A nanobody against a BrnT family toxin

The site on this BrnT family toxin from Synechococcales posed a mixed chemical problem. It offered a stretch of exposed backbone, a run of acidic side chains, and a patch of aromatic and aliphatic groups beside a helix. A binder had to cover the greasy parts while leaving the polar ones with partners or with water. All the structures and binding outcomes here came out of a model, and none was measured.

The target sequence was: MQDLEFEWDERKSNQVFEERCFDFGFAAEAFLDPQAVHPPGSRSYVGEDRFRLYGQARGRLLIVVYTRREGRIRIITAWKANSRDVQTHARWILAEGNIKPGLDPL

The starting nanobody was: QVQLVESGGRLVQTGGSLRLSCAASGDTSSIYTMGWFRQAPGKEREFVAAIYWRDGSTYYADSVAGRFTISRDNAKNTVALQMNSLKPEDTAIYYCAAFAFLSSSSLRVYWGQGTQVTVSS

Numbering runs sequentially along each chain, without an antibody scheme. At the start, the binder's CDR3 lay along the target like an extra strand, with S105, L107 and V109 making backbone hydrogen bonds to target W8, F6 and L4. Binder F37 and F99 covered target L32, and CDR2 reached target R58. Every substitution below was in the binder, and each candidate was built on the baseline, the best design so far, replacing it only if predicted to bind better.

We begin with Y52->N and L107->R, which our model estimated to diminish binding greatly. Y52 in CDR2 had rested against target R58, and L107 against target F6, W8 and G25. No reliable pose emerged. Pushing a charge into that aromatic patch was plausibly costly, though losing the tyrosine ring may also have mattered.

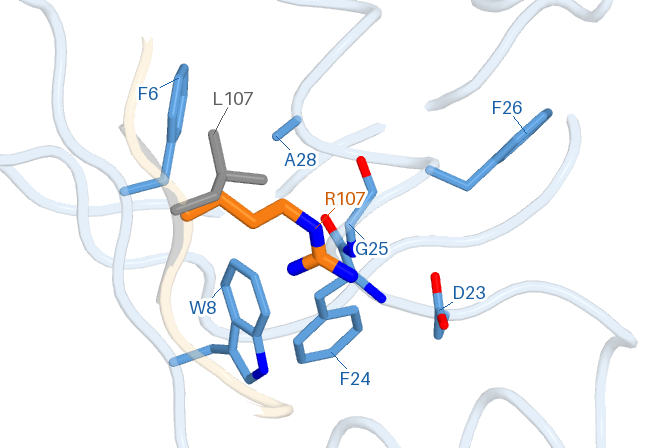
L107->R, laid onto the earlier design's pose near target F6, W8 and G25, with the old side chain gray, the new one orange and target residues blue. Throughout, dashed lines are the polar contacts of just the one model drawn; a bond that most other predictions lack is treated as absent in the text.

Next came L102->V and V109->I, and predicted binding was diminished. In CDR3, L102 had only grazed target E5, while V109 sat against target L4. The model could not place this candidate confidently, so contacts did not explain why such conservative changes hurt.

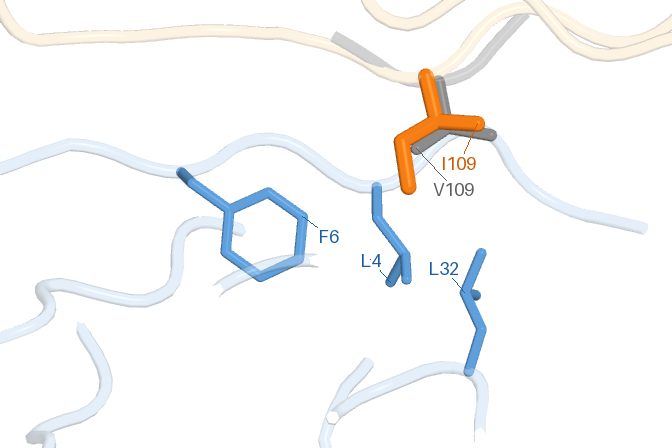
V109->I beside target L4, F6 and L32.

Versus the baseline, the candidate with Y32->I, S106->K and L107->F was predicted to be a far weaker binder. Y32 in CDR1 had hydrogen-bonded to the backbone of target G25, which an isoleucine side chain cannot do, and S106 had touched target E7. A rigid ring at 107 might have crowded target F6 and W8, but without a dependable pose the blame stayed shared.

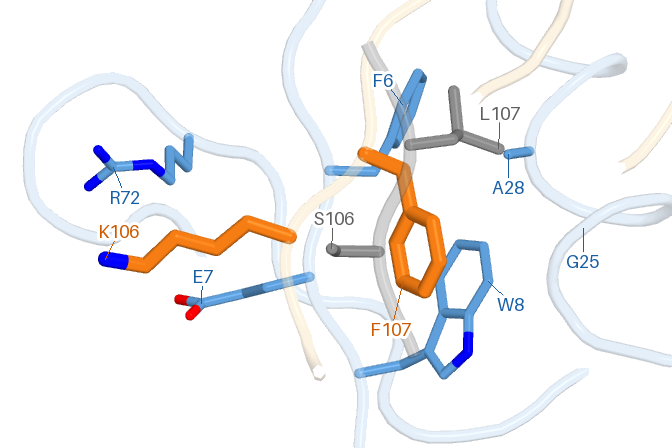
L107->F and S106->K near target F6, E7, W8 and R72.

With S105->P, S106->N and V109->A, the modelled hold on the target loosened. Proline still touched target W8 and E10 but, lacking an amide hydrogen, lost the backbone bond to W8, as did neighboring S104. N106 merely brushed target E7, and A109 kept its backbone bond to target L4 without the side-chain contact. Binder Y32 found new hydrogen bonds, but I suspect the frayed pairing outweighed them.

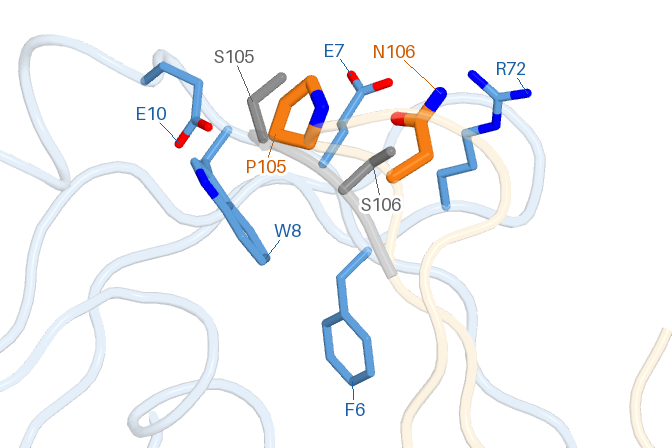
S105->P and S106->N near target E7, W8 and E10.

The combination of Y32->F, F101->V and V109->L seemed, in the prediction, to hurt binding. It removed the hydroxyl at 32, shrank a CDR3 ring that had skimmed target W8 and G25, and enlarged the residue facing target L4. The pose was uncertain, although this was another setback involving extra bulk at 109.

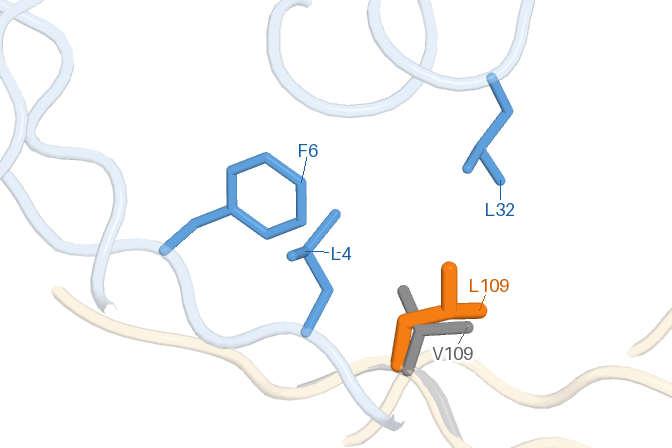
V109->L beside target L4, F6 and L32.

Our model estimated that L102->F with S105->D diminished binding sharply. Position 102 had been near target E5, and S105 had nestled against target W8 and E10. No trustworthy complex resulted. An aspartate beside E10 would be expected to repel it, though the new ring could have contributed.

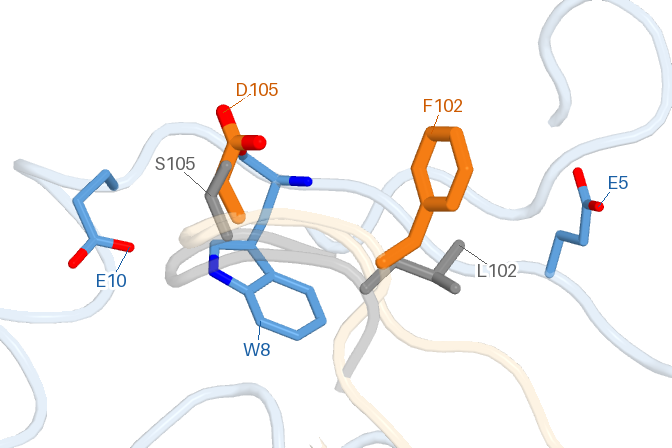
S105->D and L102->F near target E5, W8 and E10.

Then consider S105->N with S106->D, under which predicted binding fell a long way. The serines had faced target W8, E10 and E7, and their replacements could not be positioned with confidence. Aspartate at 106 would have brought negative charge to an already acidic strand, a reasonable but unproven explanation.

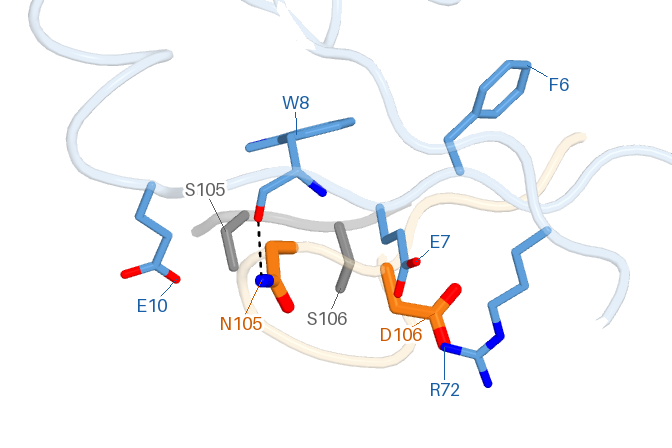
S105->N and S106->D near target E7, W8 and E10.

Against the baseline, the S104->N, L107->F and R108->M candidate was probably the weaker binder, according to the model. S104 had hydrogen-bonded to target W8 and E10, and R108 had formed salt bridges with target D3 and E5. Methionine could not supply those bridges, and phenylalanine at 107 was again in a candidate with no settled pose, so the causes could not be separated.

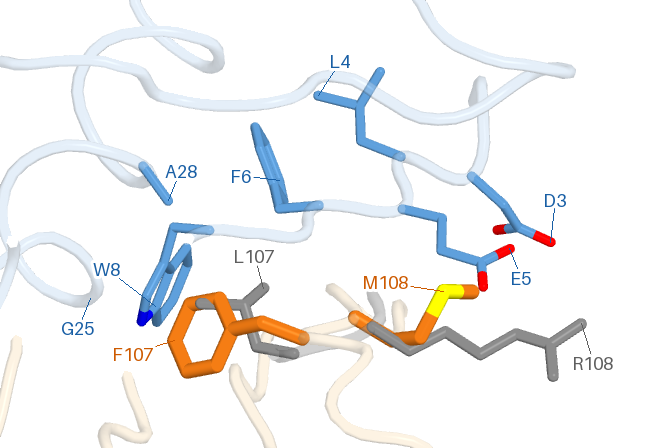
L107->F and R108->M near target D3, E5, F6 and W8.

With S106->R and V109->A, the predicted hold tightened. Where serine had simply touched target E7, arginine kept that contact and added a salt bridge to target E5, despite lying near the like charge of target R72. A109 retained both the backbone bond and contact with target L4. Binder Y32 traded its bond to target G25 for bonds to E29 and R58, while S104 lost its backbone bond to target W8. A long cation plausibly suited the acidic strand, although neither substitution was tested alone. Both entered the baseline.

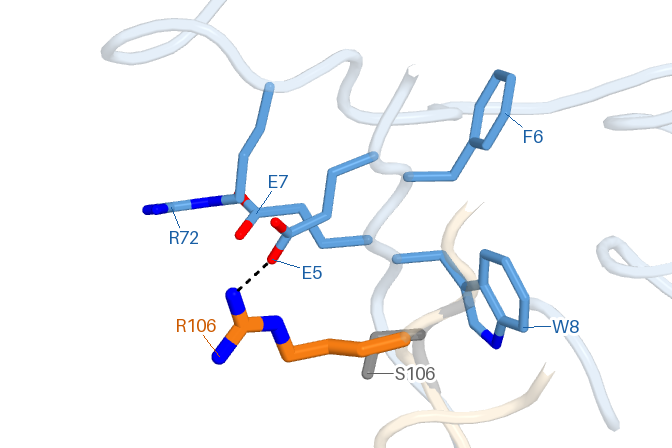
S106->R near target E5, E7 and R72.

On to F99->L and R108->K, which seemed to help computed binding a great deal. F99, early in CDR3, had contacted target F6, A28, E29 and L32, whereas leucine touched just E29 and L32. Lysine stayed against target E5 but gave up the salt bridges to D3 and E5. These thinner contacts did not explain the gain; perhaps a smaller residue at 99 let the loop sit more comfortably against the helix. Both substitutions were carried forward.

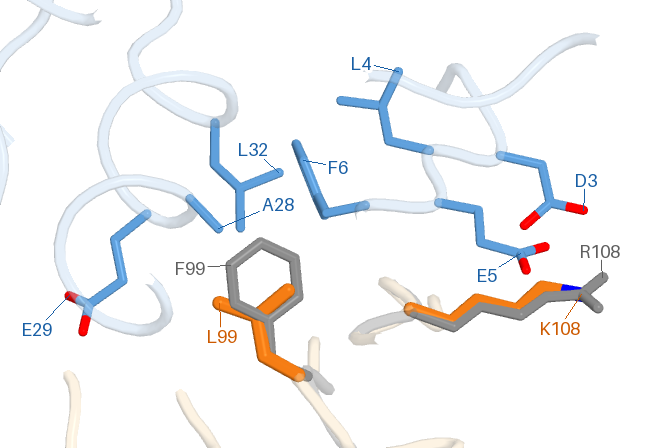
F99->L and R108->K near target D3, E5, F6, E29 and L32.

The model estimated that F101->V with S105->Y greatly diminished binding. F101 had leaned on target W8, and valine made no lasting contact. Tyrosine at 105 preserved the backbone bond to W8 and the contacts with W8 and E10. The missing ring at 101 was thus the more visible loss, though a bulky 105 may have carried its own cost.

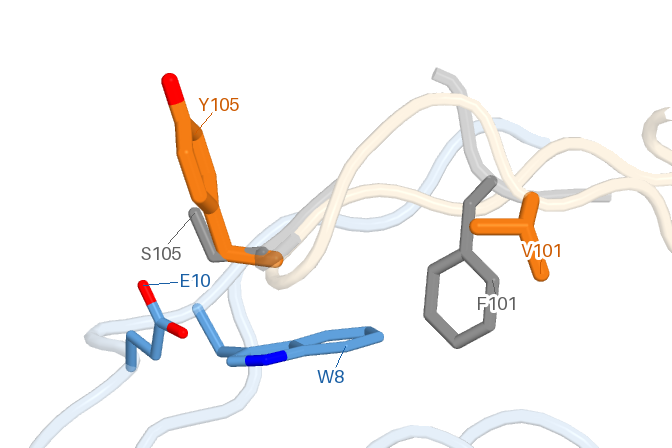
S105->Y and F101->V near target W8 and E10.

Now take T33->M, F101->Y and L107->M, which together enhanced predicted binding. Y101 and M107 each kept their predecessors' contacts and also reached target G25, suggesting a better filled patch around target W8. In CDR1, M33 just grazed target E29, where threonine had made no steady contact. Elsewhere, binder Y32 drew back from the helix, D55 gained a salt bridge with target R58, Y59 met target G59, and L99 reached target F6. The credit was shared, and all three joined the baseline.

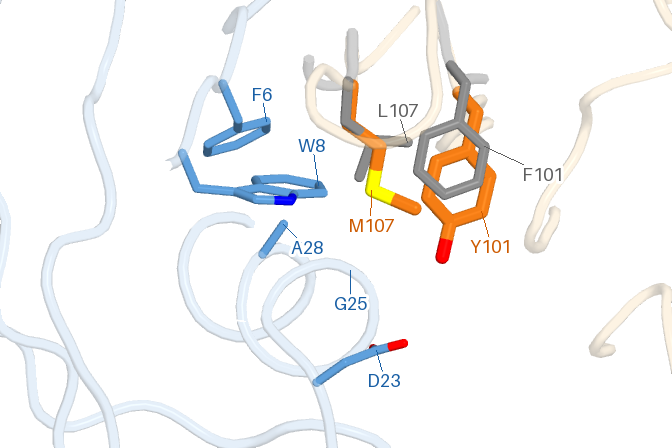
L107->M and F101->Y near target F6, W8 and G25.

Versus this baseline, the Y32->S and M107->I candidate was predicted to be about an equally good binder. Y32 had by then been only skimming the target, and serine lost steady contact. Isoleucine kept the backbone bond and the contacts with target F6 and W8, but not G25. The D55 salt bridge also disappeared, so it was apparently not essential. The baseline stayed.

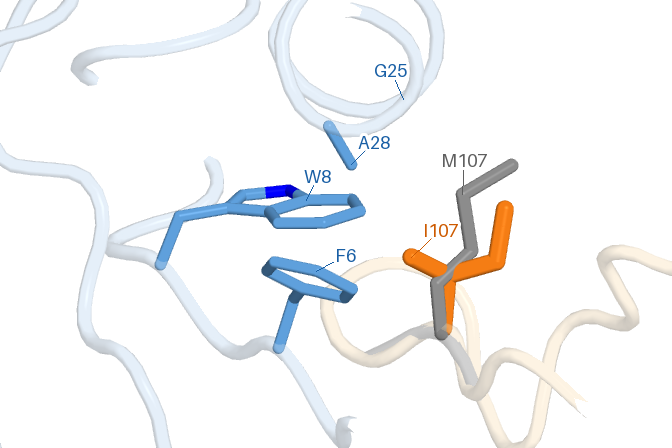
M107->I near target F6, W8 and G25.

With Y32->S and L99->F, the computed hold loosened. S32 again lost touch, while F99 added target L32 to the F6, A28 and E29 contacts of leucine. Binder D55 and Y59 lost their contacts with target R58 and G59. Since Y32->S had just been tolerated in other company, the ring at 99 was the likelier culprit, despite touching more of the target.

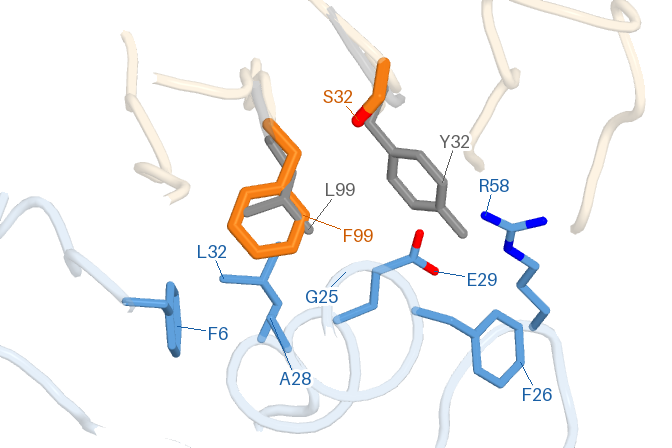
L99->F and Y32->S near target F6, G25, E29 and L32.

Restoring the starting residues with L99->F, K108->R and A109->V seemed to hurt predicted binding. R108 regained a salt bridge to target D3, V109 added side-chain contact with target L4, and F99 exchanged target F6 for L32. Meanwhile binder F37 lost target P34, and the D55 and Y59 contacts went again. Local gains may have come at the expense of the overall seating.

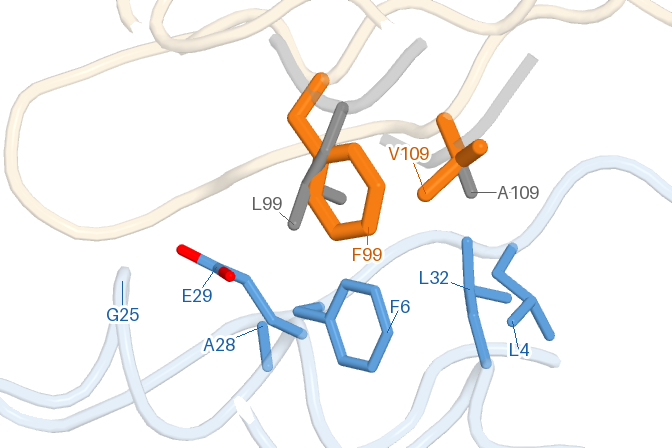
L99->F and A109->V near target L4, F6, E29 and L32.

Our model estimated that D55->I with L99->G diminished binding severely. Isoleucine in CDR2 could not form the salt bridge to target R58, and glycine left no side chain to cover target F6, A28 and E29. With no credible pose, I can only suggest that 99 could be too small as well as too large.

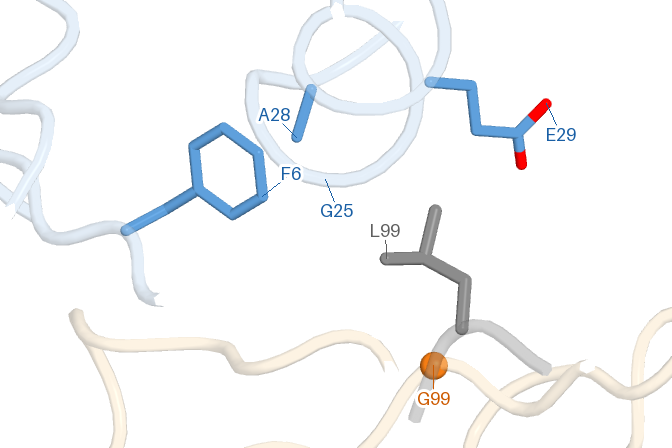
L99->G near target F6, A28 and E29.

With Y101->F and A109->H, predicted binding was greatly diminished. F101 kept target W8 but lost G25. Histidine retained the backbone bond to target L4, bonded to the Q2 backbone, and pressed against D3, L4 and L32, while binder D55 and Y59 lost their partners. Phenylalanine at 101 had served in earlier baselines, so I suspect the bulky histidine displaced the binder.

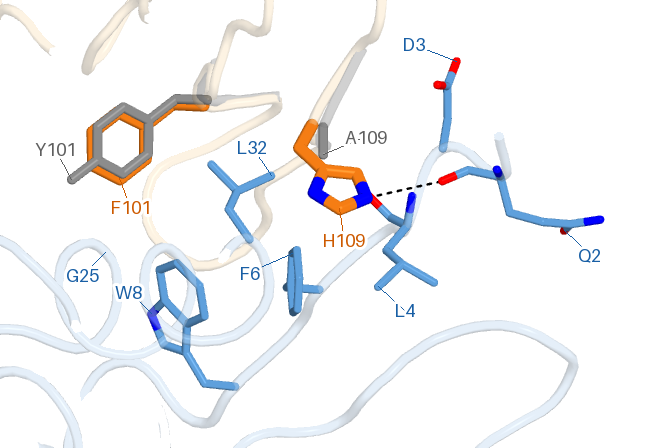
A109->H and Y101->F near target Q2, L4, W8 and L32.

The best design overall was therefore the baseline carrying T33->M, F99->L, F101->Y, S106->R, L107->M, R108->K and V109->A. It had a confidently modelled interface and was predicted to bind far better than the start.

Its sequence was: QVQLVESGGRLVQTGGSLRLSCAASGDTSSIYMMGWFRQAPGKEREFVAAIYWRDGSTYYADSVAGRFTISRDNAKNTVALQMNSLKPEDTAIYYCAALAYLSSSRMKAYWGQGTQVTVSS

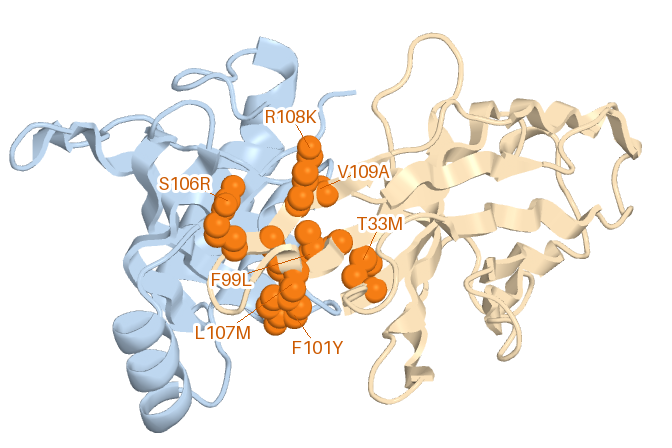
The whole final complex, with the target pale blue, the binder pale orange and side chains that differ from the start as orange spheres.

So what did this target want? The predictions favored a CDR3 whose backbone at 105, 107 and 109 paired with target W8, F6 and L4. They favored serine at 105, arginine at 106 reaching target E5, and a small alanine at 109. Over the target's hydrophobic patch, they favored leucine at 99, an aromatic at 101, and methionine or another aliphatic residue at 107. Lysine sufficed at 108 without salt bridges. Around that core, binder Y52, D55, S57 and Y59 gathered at target R58, F37 covered target L32 and P34, and R45, Y95 and W111 met target M1.

The predictions disfavored candidates with acids or proline at 105, an acid at 106, arginine or phenylalanine at 107, valine at 101, glycine or a restored ring at 99, and bulk at 109. Because substitutions always came in groups, those preferences remained inferences, but in these models a side chain that fitted repeatedly fared better than one that simply touched more.